How does an antibody hold on to a surface where greasy side chains sit right beside charged ones? Covering a leucine or a phenylalanine usually pays, but taking water away from a neighbouring arginine or glutamate costs something unless the binder offers a polar partner in return. That is the problem posed by this largely helical site on a toxin from Bacteroidota.

The target sequence, which may be just one domain of the toxin, is: MAKVILRQEAIDDLNDIWDYTFEKWSEKQADRYYLTLKFACMQIGENPELGKQYDGINSNLLGLRTGKHIIFYQQIAEDEIEIIRILHERMDLKNRIDE

The starting binder is an antibody Fv with a heavy and a light chain: VH: EVQLVQSGGDLVQPGGSLRLSCAVSGFTFSKYYMTWVRQAPGRGLEWVSLIFLAGNTNYADSVKGRFTISRDNSKNTLYLQMNSLRVEDTAVYYCARVIVPGSGGLAIDYWGQGTLVTVSS VL: DIQMTQSPSALSASVGDRVTITCQASQDVYDFLNWYQQKPGKAPKLLIYDASTLQTGVPSRFSGGGSGTDFTFTISSLQPEDIATYYCHQSDWQTSTFGQGTKVELK

Structure prediction before any mutation:
């Protein structure tokens, strides 16, 4: 199984999603959704083929949709996956990934 | 052709143990998440357990600590070890194959034929 | 815990009727919603996943809709072979809950 590394921007995305979900709904909903996203990141390490290609953004970029967000990742070595960003499906994905 | 063939159902006493088996063919077993779902006679479906590709597991609260899901990829076989059985565990048990569709949720696309487990004194 | 509530619990309809079943989740389950058909003595069969996507080989008279907490399942023109119990199902890596089922019978 591949080692999963979260880029700092992806960690920040997770925290921002928790804060937004907490403010909009509740702590219980924020915790549940945060864990759903973290668990999906772990599953990418077990099965990198879960996501689909986003060639229009980057030639090696994969994305796994989870709830309202897309987890963007790349395989950076034979046994190593980097989680790039976790962005809302309605965001300007190309612009946000280059940040 | 995808096939899930179940065995191991029996009549057992409360407090007893039983191991269910599910032999699969027609797909690459090691690349699929697998689950157990049960159905008490005349009742609805109840999820029991999920096993991940790396061997992590998840359980319904009603069976946690008593049931253990496992897999042997070399034998293409899924198992459910059931300990400390109770009357309310009486059900048809289904093994099933899990897919991750485009939403990122989980769905069950193939089911075994079911095997009856009866727990009674 | 996520609760899934189906309505109605049972219904009778004639061949050719439009049949609608609803499913309500106690929490937002996004599009993580499936529909299964189960005939007596048989294992369930997946009909719809991602709330509205038909599984391969499923007739087009079956459809699903909704998102979040409120979902619908429709048979546009009931056929005799559609007599079964139908289950909605929410599932992700953490939770998996079925509705109580809706029994569909011929009138």
């Amino acid at each position: 199984m591949a080692k999963v590394i979260l880029r700092q921007e992806a960690i920040d995305d997770l925290n921002d999603i928790w804060d937004y979900t907490f403010e909009k709904w509740s702590e219980k909903q924020a915790d549940r959704y945060y864990l759903t996203l973290k668990f999906a990141c772990m599953q990418i390490g077990e099965n990198p083929e879960l996501g689909k290609q986003y060639d229009g953004i980057n030639s090696n970029l994969l994305g796994l949709r989870t709830g309202k967000h897309i987890i963007f990742y790349q395989q950076i070595a034979e046994d190593e996956i980097e989680i790039i960003r976790i962005l809302h499906e309605r965001m300007d994905l190309k612009n946000r990934i280059d940040e | 052709e995808v096939q899930l063939v179940q065995s191991g159902g029996d009549l057992v006493q409360p407090g007893g143990s039983l191991r269910l088996s599910c032999a699969v063919s027609g797909f690459t077993f090691s690349k699929y998440y697998m689950t157990w779902v049960r159905q008490a006679p005349g009742r609805g479906l109840e999820w029991v357990s999920l096993i991940f590709l790396a061997g992590n597991t998840n359980y319904a609260d009603s069976v946690k600590g008593r049931f253990t899901i496992s897999r042997d990829n070399s034998k293409n076989t899924l198992y459910l070890q059931m300990n400390s059985l109770r009357v309310e565990d009486t059900a048809v048990y289904y093994c099933a194959r899990v897919i991750v569709p485009g939403s990122g949720g989980l769905a069950i696309d193939y089911w075994g034929q079911g095997t009856l487990v009866t727990v009674s004194s | 815990d996520i609760q899934m509530t189906q309505s109605p619990s049972a219904l009778s309809a004639s061949v050719g009727d439009r049949v609608t079943i609803t499913c309500q989740a106690s929490q937002d389950v996004y599009d993580f919603l499936n529909w299964y058909q189960q005939k007596p003595g048989k294992a369930p069969k997946l009909l719809i996943y991602d709330a509205s996507t038909l599984q391969t080989g499923v007739p087009s008279r079956f459809s699903g809709g909704g998102s979040g907490t409120d979902f619908t399942f429709t048979i546009s023109s009931l056929q005799p072979e559609d007599i079964a119990t139908y289950y909605c199902h929410q599932s992700d890596w953490q939770t998996s809950t079925f509705g109580q089922g809706t029994k569909v019978e011929l009138k």

All the structures and outcomes here are computed, and none has been measured. Residues are numbered sequentially along each chain, with no antibody numbering scheme. Each step mutates the baseline, meaning the best design so far, and is compared with it.

We begin in light CDR3 with p.Asp92Gly. If I had to sum up the prediction in a word, it'd be worse, and by a long way. Light Asp92 only grazes the target's Arg32 and Thr36, yet with glycine the model cannot place the binder with confidence. Such faint contacts don't explain the loss. One possibility is that glycine's flexibility unsettles the loop, which also carries light Trp93 and Gln94 to the target. Aspartate stays.

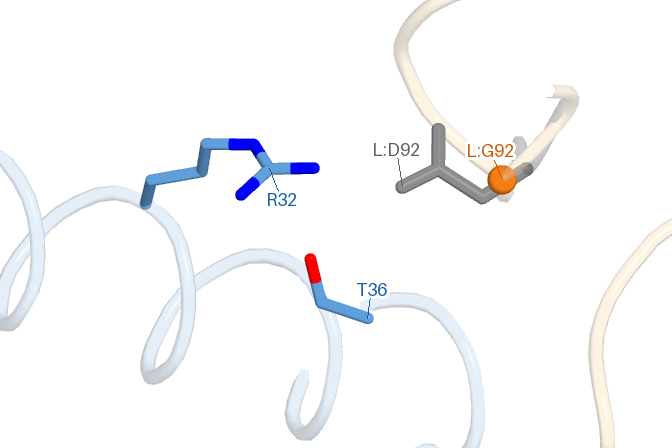
Light p.Asp92Gly, laid onto the earlier design's pose near target Arg32 and Thr36, with the old side chain in gray, the new residue in orange and the target's residues in blue. Each close-up shows one of several predicted models, with close polar atoms joined by dashes; the text counts only contacts that most of the models share.

The next step is p.Asp28Thr in light CDR1. In this binder, the mutation is predicted to reduce binding. Light Asp28 makes a backbone hydrogen bond to target Arg32, while the threonine variant has no reliable pose to inspect. Threonine has the same backbone atoms, so the cause may be its branched shape or the loss of a negative charge near a basic patch. The baseline is unchanged.

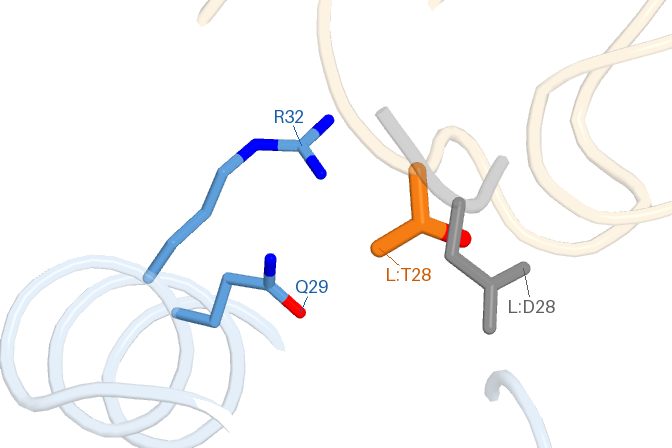
Light p.Asp28Thr, shown with target Gln29 and Arg32.

Over in heavy CDR2, we try p.Ala54Asn. Following this mutation, the binder is expected to hold the target more weakly. Heavy Ala54 nestles against the target's Met1 and Glu46, with a backbone hydrogen bond to the glutamate. Asparagine leaves the pose uncertain, so I can only suggest that its larger amide fits poorly where a methyl group sat. We keep alanine.

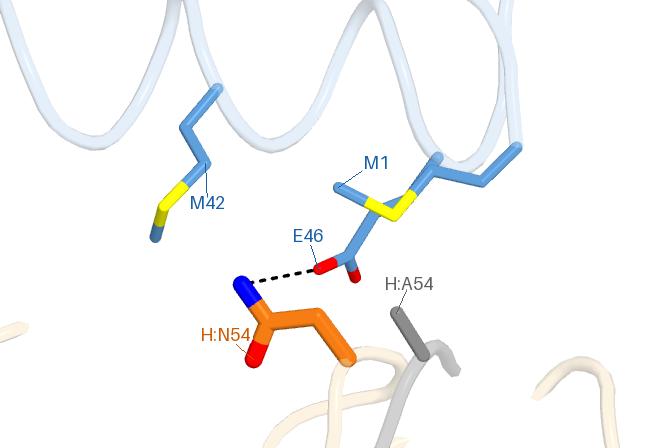
Heavy p.Ala54Asn, shown with target Met1, Met42 and Glu46.

Then comes p.Tyr33Met in heavy CDR1. The modelled grip of this variant on the target loosens. Heavy Tyr33 hydrogen-bonds to target Gln43, and methionine has neither the hydroxyl for that bond nor a rigid ring to aim it. That is a plausible cause, though again no trustworthy pose emerges to check it against. The tyrosine remains.

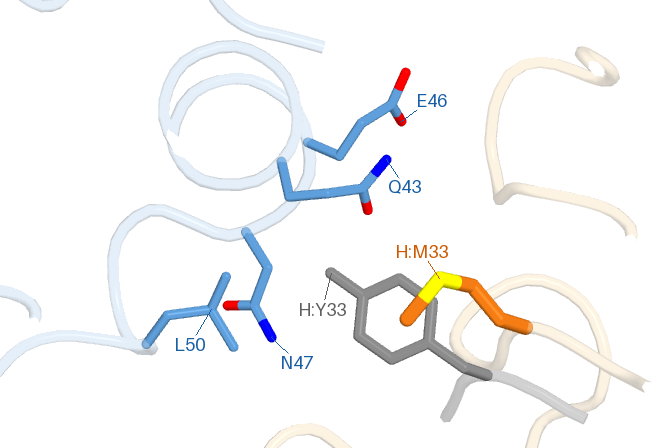
Heavy p.Tyr33Met, shown with target Gln43, Glu46, Asn47 and Leu50.

Back in light CDR1, the mutation is p.Gln27Leu. In a word, the prediction is better. Light Gln27 merely brushes the target's Lys28, Gln29 and Arg32, whereas leucine settles against Lys28. Lysine is charged only at its tip, and the hydrocarbon stem beneath is a reasonable partner for a nonpolar side chain, which may account for the gain. Light Leu27 enters the baseline.

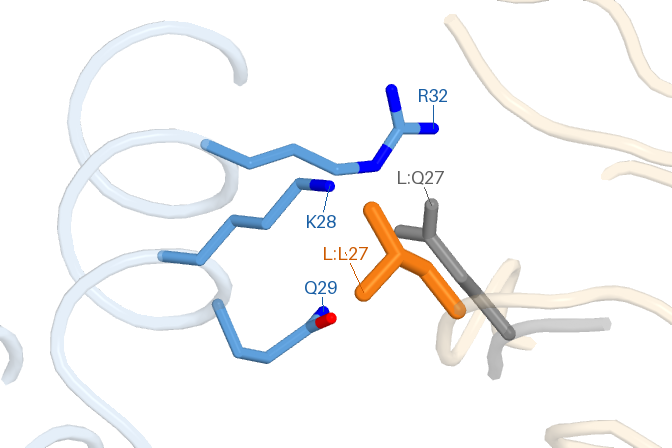
Light p.Gln27Leu, shown with target Lys28, Gln29 and Arg32.

The next step pairs heavy p.Ala54Ser with p.Gln94Val in light CDR3. Together, they boost predicted binding. Heavy Ser54 keeps alanine's contacts with target Met1 and Glu46, and its hydroxyl adds another hydrogen bond to the glutamate. Light Val94 gives up glutamine's hydrogen bonds to target Thr36 and the backbone of target Arg32, and lies against the target's Leu35, Thr36 and Phe39, a largely greasy patch.

Those polar groups find other partners: light Gln90 now bonds to target Arg32, and light Asp92 both bonds to and rests on target Thr36. Either mutation could be responsible for the improvement, and both are carried forward.

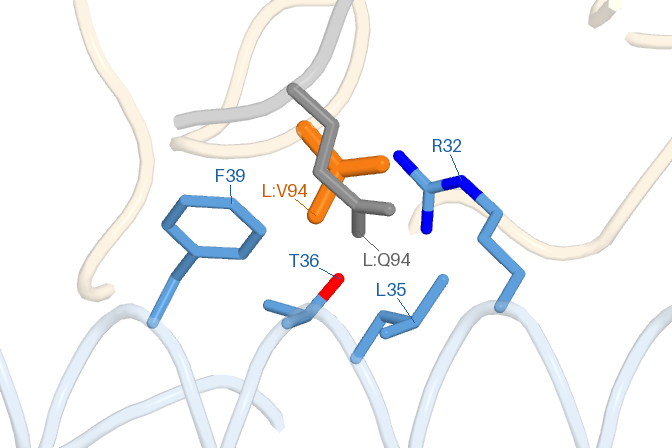
Light p.Gln94Val, shown with target Arg32, Leu35, Thr36 and Phe39.

We return to heavy CDR2 for p.Ser54Ile. Following this change, the computed binding is weaker. Isoleucine still touches target Met1 and Glu46 and preserves the backbone hydrogen bond, but the bond from the serine hydroxyl is gone. Since polar asparagine also fared poorly here, polarity alone seems insufficient. My reading is that the position suits a small residue, ideally one that can donate a hydrogen bond. Serine stays.

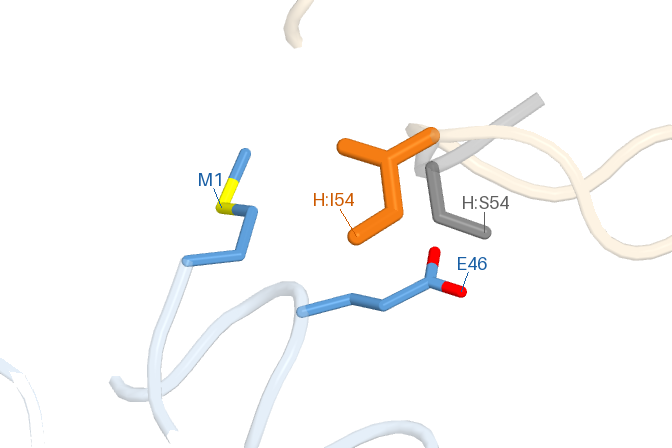
Heavy p.Ser54Ile, shown with target Met1 and Glu46.

Now take p.Tyr30Phe in light CDR1. The predicted grip neither tightens nor loosens to any real extent. Removing the hydroxyl costs a hydrogen bond to target Gln29, and the bond from light Gln90 to target Arg32 also disappears. The ring, however, still lies against the target's Tyr33, Gly67 and Lys68, which suggests that packing matters more here than the hydroxyl does. With nothing gained, the baseline retains tyrosine.

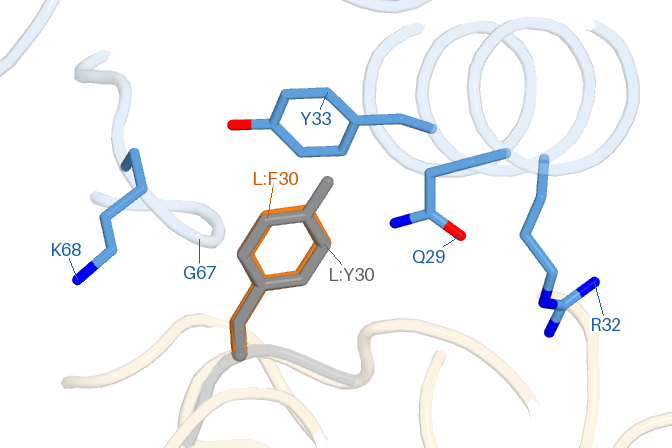
Light p.Tyr30Phe, shown with target Gln29, Arg32, Tyr33, Gly67 and Lys68.

The following step combines light p.Tyr30Phe with p.Trp93Gly in light CDR3. Summed up briefly, the forecast is far worse. Light Phe30 behaves as it did before. Light Trp93 spreads its broad ring system over the target's Phe39, Ala40 and Gln43, while glycine scarcely reaches Phe39. The heavy chain suffers too, as its Phe52, Leu53 and Ser54 lose their packing on target Gln43, Asn47 and Glu46, respectively.

Because the phenylalanine alone was about neutral on this same baseline, losing the tryptophan is the likely cause. Neither mutation is kept.

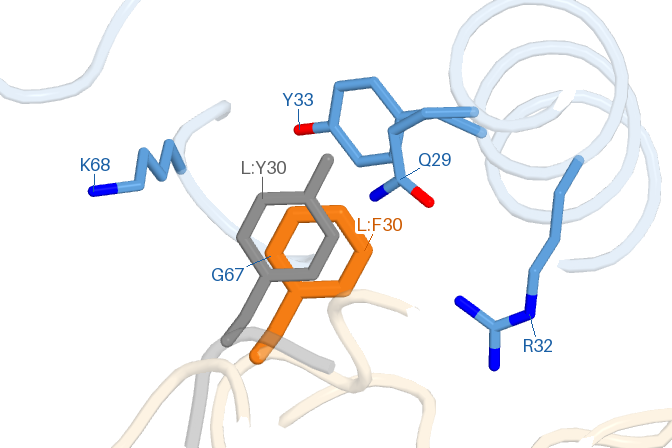
Light p.Tyr30Phe, shown with target Gln29, Arg32, Tyr33, Gly67 and Lys68.

Next, heavy p.Tyr33His arrives with light p.Leu27Trp. In this binder, the pair sharply reduces predicted binding. Heavy Tyr33 both bonds to and packs against target Gln43, but the shorter histidine only skims Gln43 and Glu46. Heavy Phe52 comes off target Gln43, and heavy Leu53 loses its contacts with target Glu46 and Asn47.

Light Trp27 covers target Lys28 and Gln29, as leucine does. There are even new contacts: light Asp28 touches target Trp25 and forms a salt bridge with target Lys68, and light Trp93 reaches target Thr36. The losses cluster around the histidine, though this step cannot separate the two mutations. Both are dropped.

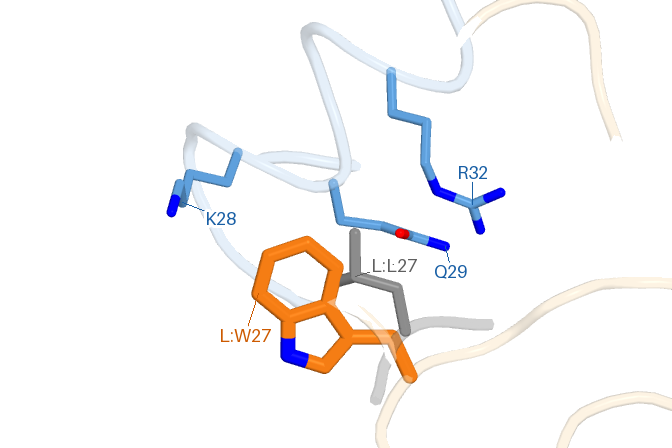
Light p.Leu27Trp, shown with target Lys28, Gln29 and Arg32.

We move to p.Asp31Glu in light CDR1. Following this mutation, the binder is predicted to bind more strongly. Light Asp31 formed a salt bridge with target Arg65 in the starting design, but in the current baseline it hardly touches that residue. Glutamate makes salt bridges with both target Arg65 and Lys68. The charge is the same, so the extra methylene's reach is the likely advantage. Light Glu31 joins the baseline.

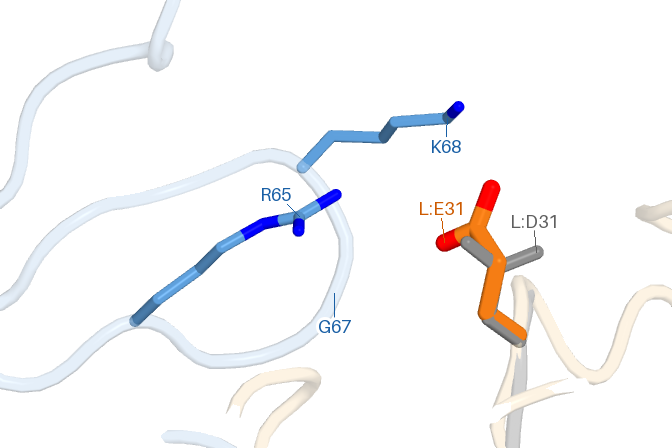
Light p.Asp31Glu, shown with target Arg65, Gly67 and Lys68.

In the same loop, we try light p.Leu27Asn together with light p.Asp28Glu. The modelled grip loosens dramatically. Asparagine abandons leucine's packing on target Lys28 and Gln29, leaving only glancing contact with Gln29 and Arg32. Light Glu28 retains the backbone hydrogen bond that aspartate now makes to target Gln29, and adds contact with target Trp25.

Further away, light Trp93 gains contact with target Thr36, but light Thr95 loses a hydrogen bond to target Arg32, and heavy Leu53 and Ser54 lose packing on target Asn47 and Glu46. Giving up the leucine may well hurt, but the glutamate could share the blame. The baseline stands.

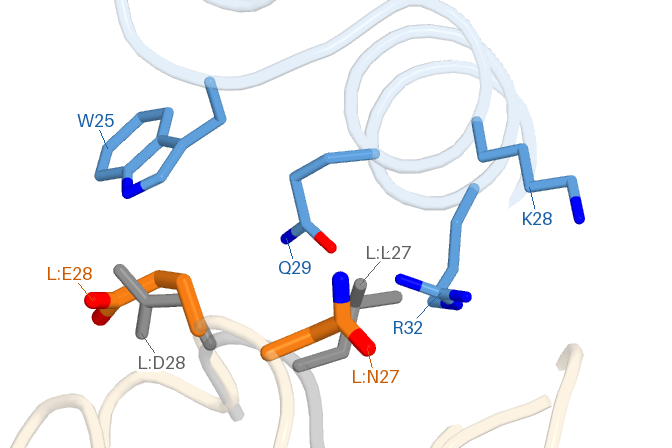
Light p.Leu27Asn and p.Asp28Glu, shown with target Trp25, Lys28, Gln29 and Arg32.

Another step joins heavy p.Ser54Glu to light p.Trp93Pro. My one-word summary of the prediction is worse. Heavy Glu54 touches only target Met1 and loses every contact with target Glu46, as one might expect of two negative charges. Light Pro93 holds on to target Phe39 but no longer covers Ala40 or Gln43.

Heavy Tyr33 switches from bonding with target Gln43 to engaging Glu46, heavy Phe52 trades target Gln43 for Met42, and heavy Leu53 loses its backbone bond to target Glu46. Either mutation could drive this rearrangement, and neither is carried forward.

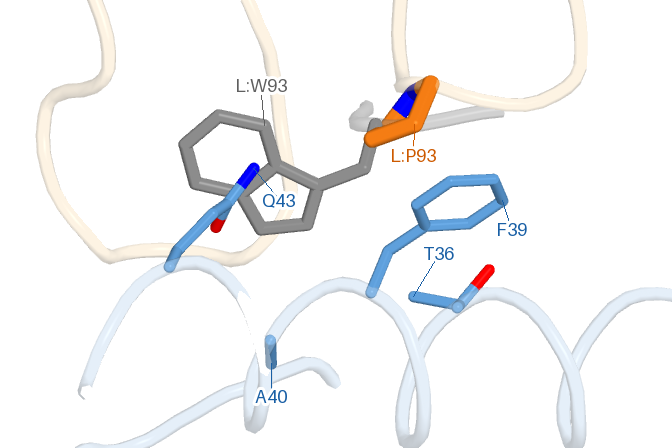
Light p.Trp93Pro, shown with target Thr36, Phe39, Ala40 and Gln43.

Now come p.Tyr32Asn in heavy CDR1 and p.Thr57Ala in heavy CDR2. In this binder, the two are predicted to boost binding. Neither position makes lasting contact with the target, before or after, so the contacts offer no explanation. The mutations might influence how the neighbouring loop residues sit, but that is a guess, and I cannot credit one over the other. Both go into the baseline.

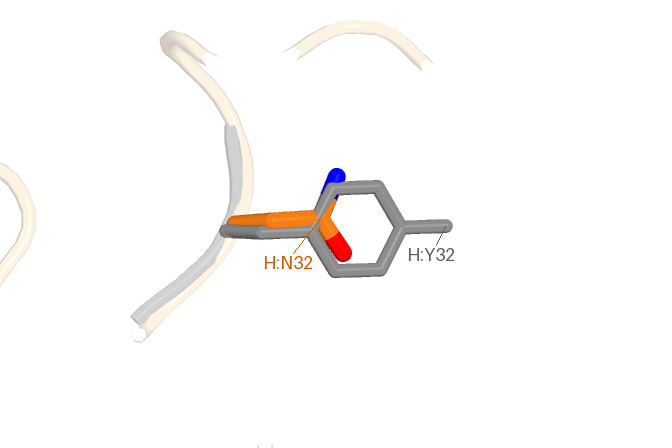
Heavy p.Tyr32Asn, with no target residue close enough to be drawn.

We then combine heavy p.Tyr33His with light p.Val94Leu. Following these mutations, the binder is expected to bind far more weakly. Histidine manages a hydrogen bond to target Gln43 this time, but lacks tyrosine's packing against it. Light Leu94, although larger than valine, touches only target Leu35 and loses Thr36 and Phe39.

Once more, heavy Phe52 leaves target Gln43 and heavy Leu53 leaves target Glu46 and Asn47. Seeing the same losses in both histidine variants casts suspicion on that mutation, although it is never tested alone. Both changes are discarded.

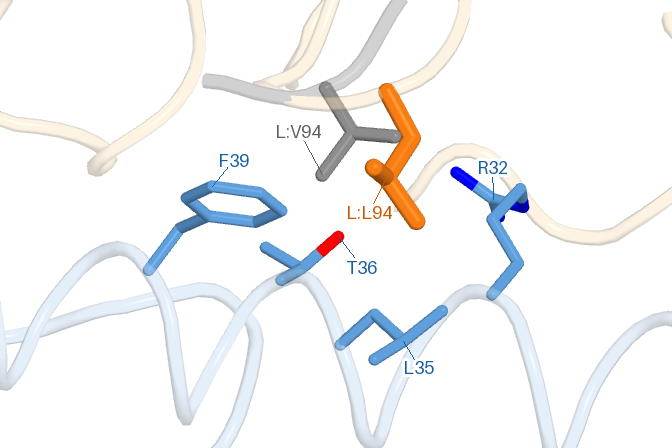
Light p.Val94Leu, shown with target Arg32, Leu35, Thr36 and Phe39.

The best design overall therefore carries heavy p.Tyr32Asn, p.Ala54Ser and p.Thr57Ala, along with light p.Gln27Leu, p.Asp31Glu and p.Gln94Val. It is predicted to be far better than the starting antibody, and its interface is modelled with confidence.

Its sequence is: VH: EVQLVQSGGDLVQPGGSLRLSCAVSGFTFSKNYMTWVRQAPGRGLEWVSLIFLSGNANYADSVKGRFTISRDNSKNTLYLQMNSLRVEDTAVYYCARVIVPGSGGLAIDYWGQGTLVTVSS VL: DIQMTQSPSALSASVGDRVTITCQASLDVYEFLNWYQQKPGKAPKLLIYDASTLQTGVPSRFSGGGSGTDFTFTISSLQPEDIATYYCHQSDWVTSTFGQGTKVELK

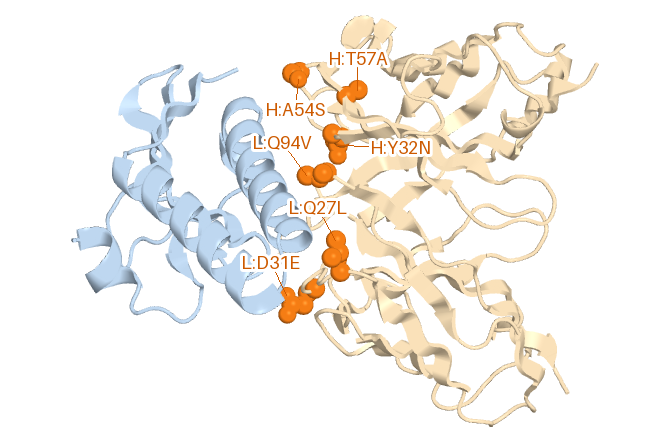
The whole final complex, with the target in pale blue, the binder in pale orange and the side chains that differ from the start as orange spheres.

So what does this target want? At the centre, the predictions favor nonpolar cover for the helix running through target Leu35, Thr36, Phe39 and Gln43. That means a broad tryptophan at light 93, with a compact valine at light 94 and heavy Phe52 alongside. They favor tyrosine at heavy 33, which both bonds to and packs on target Gln43, and a small serine at heavy 54 facing target Glu46.

On the other flank, they favor leucine at light 27 against target Lys28, a tyrosine or phenylalanine ring at light 30, and glutamate at light 31, whose salt bridge to target Arg65 persists in the final model. Aspartate is worth keeping at light 28 and 92. Heavy Asn32 and Ala57 help as a pair, for reasons the contacts don't reveal.

The predictions argue against glycine at light 92 or 93, larger side chains at heavy 54, and replacing heavy Tyr33, with the caveat that some of those changes were seen only in pairs. They also discourage chasing new contacts at the edge if the price is heavy CDR2's hold on target Gln43, Glu46 and Asn47.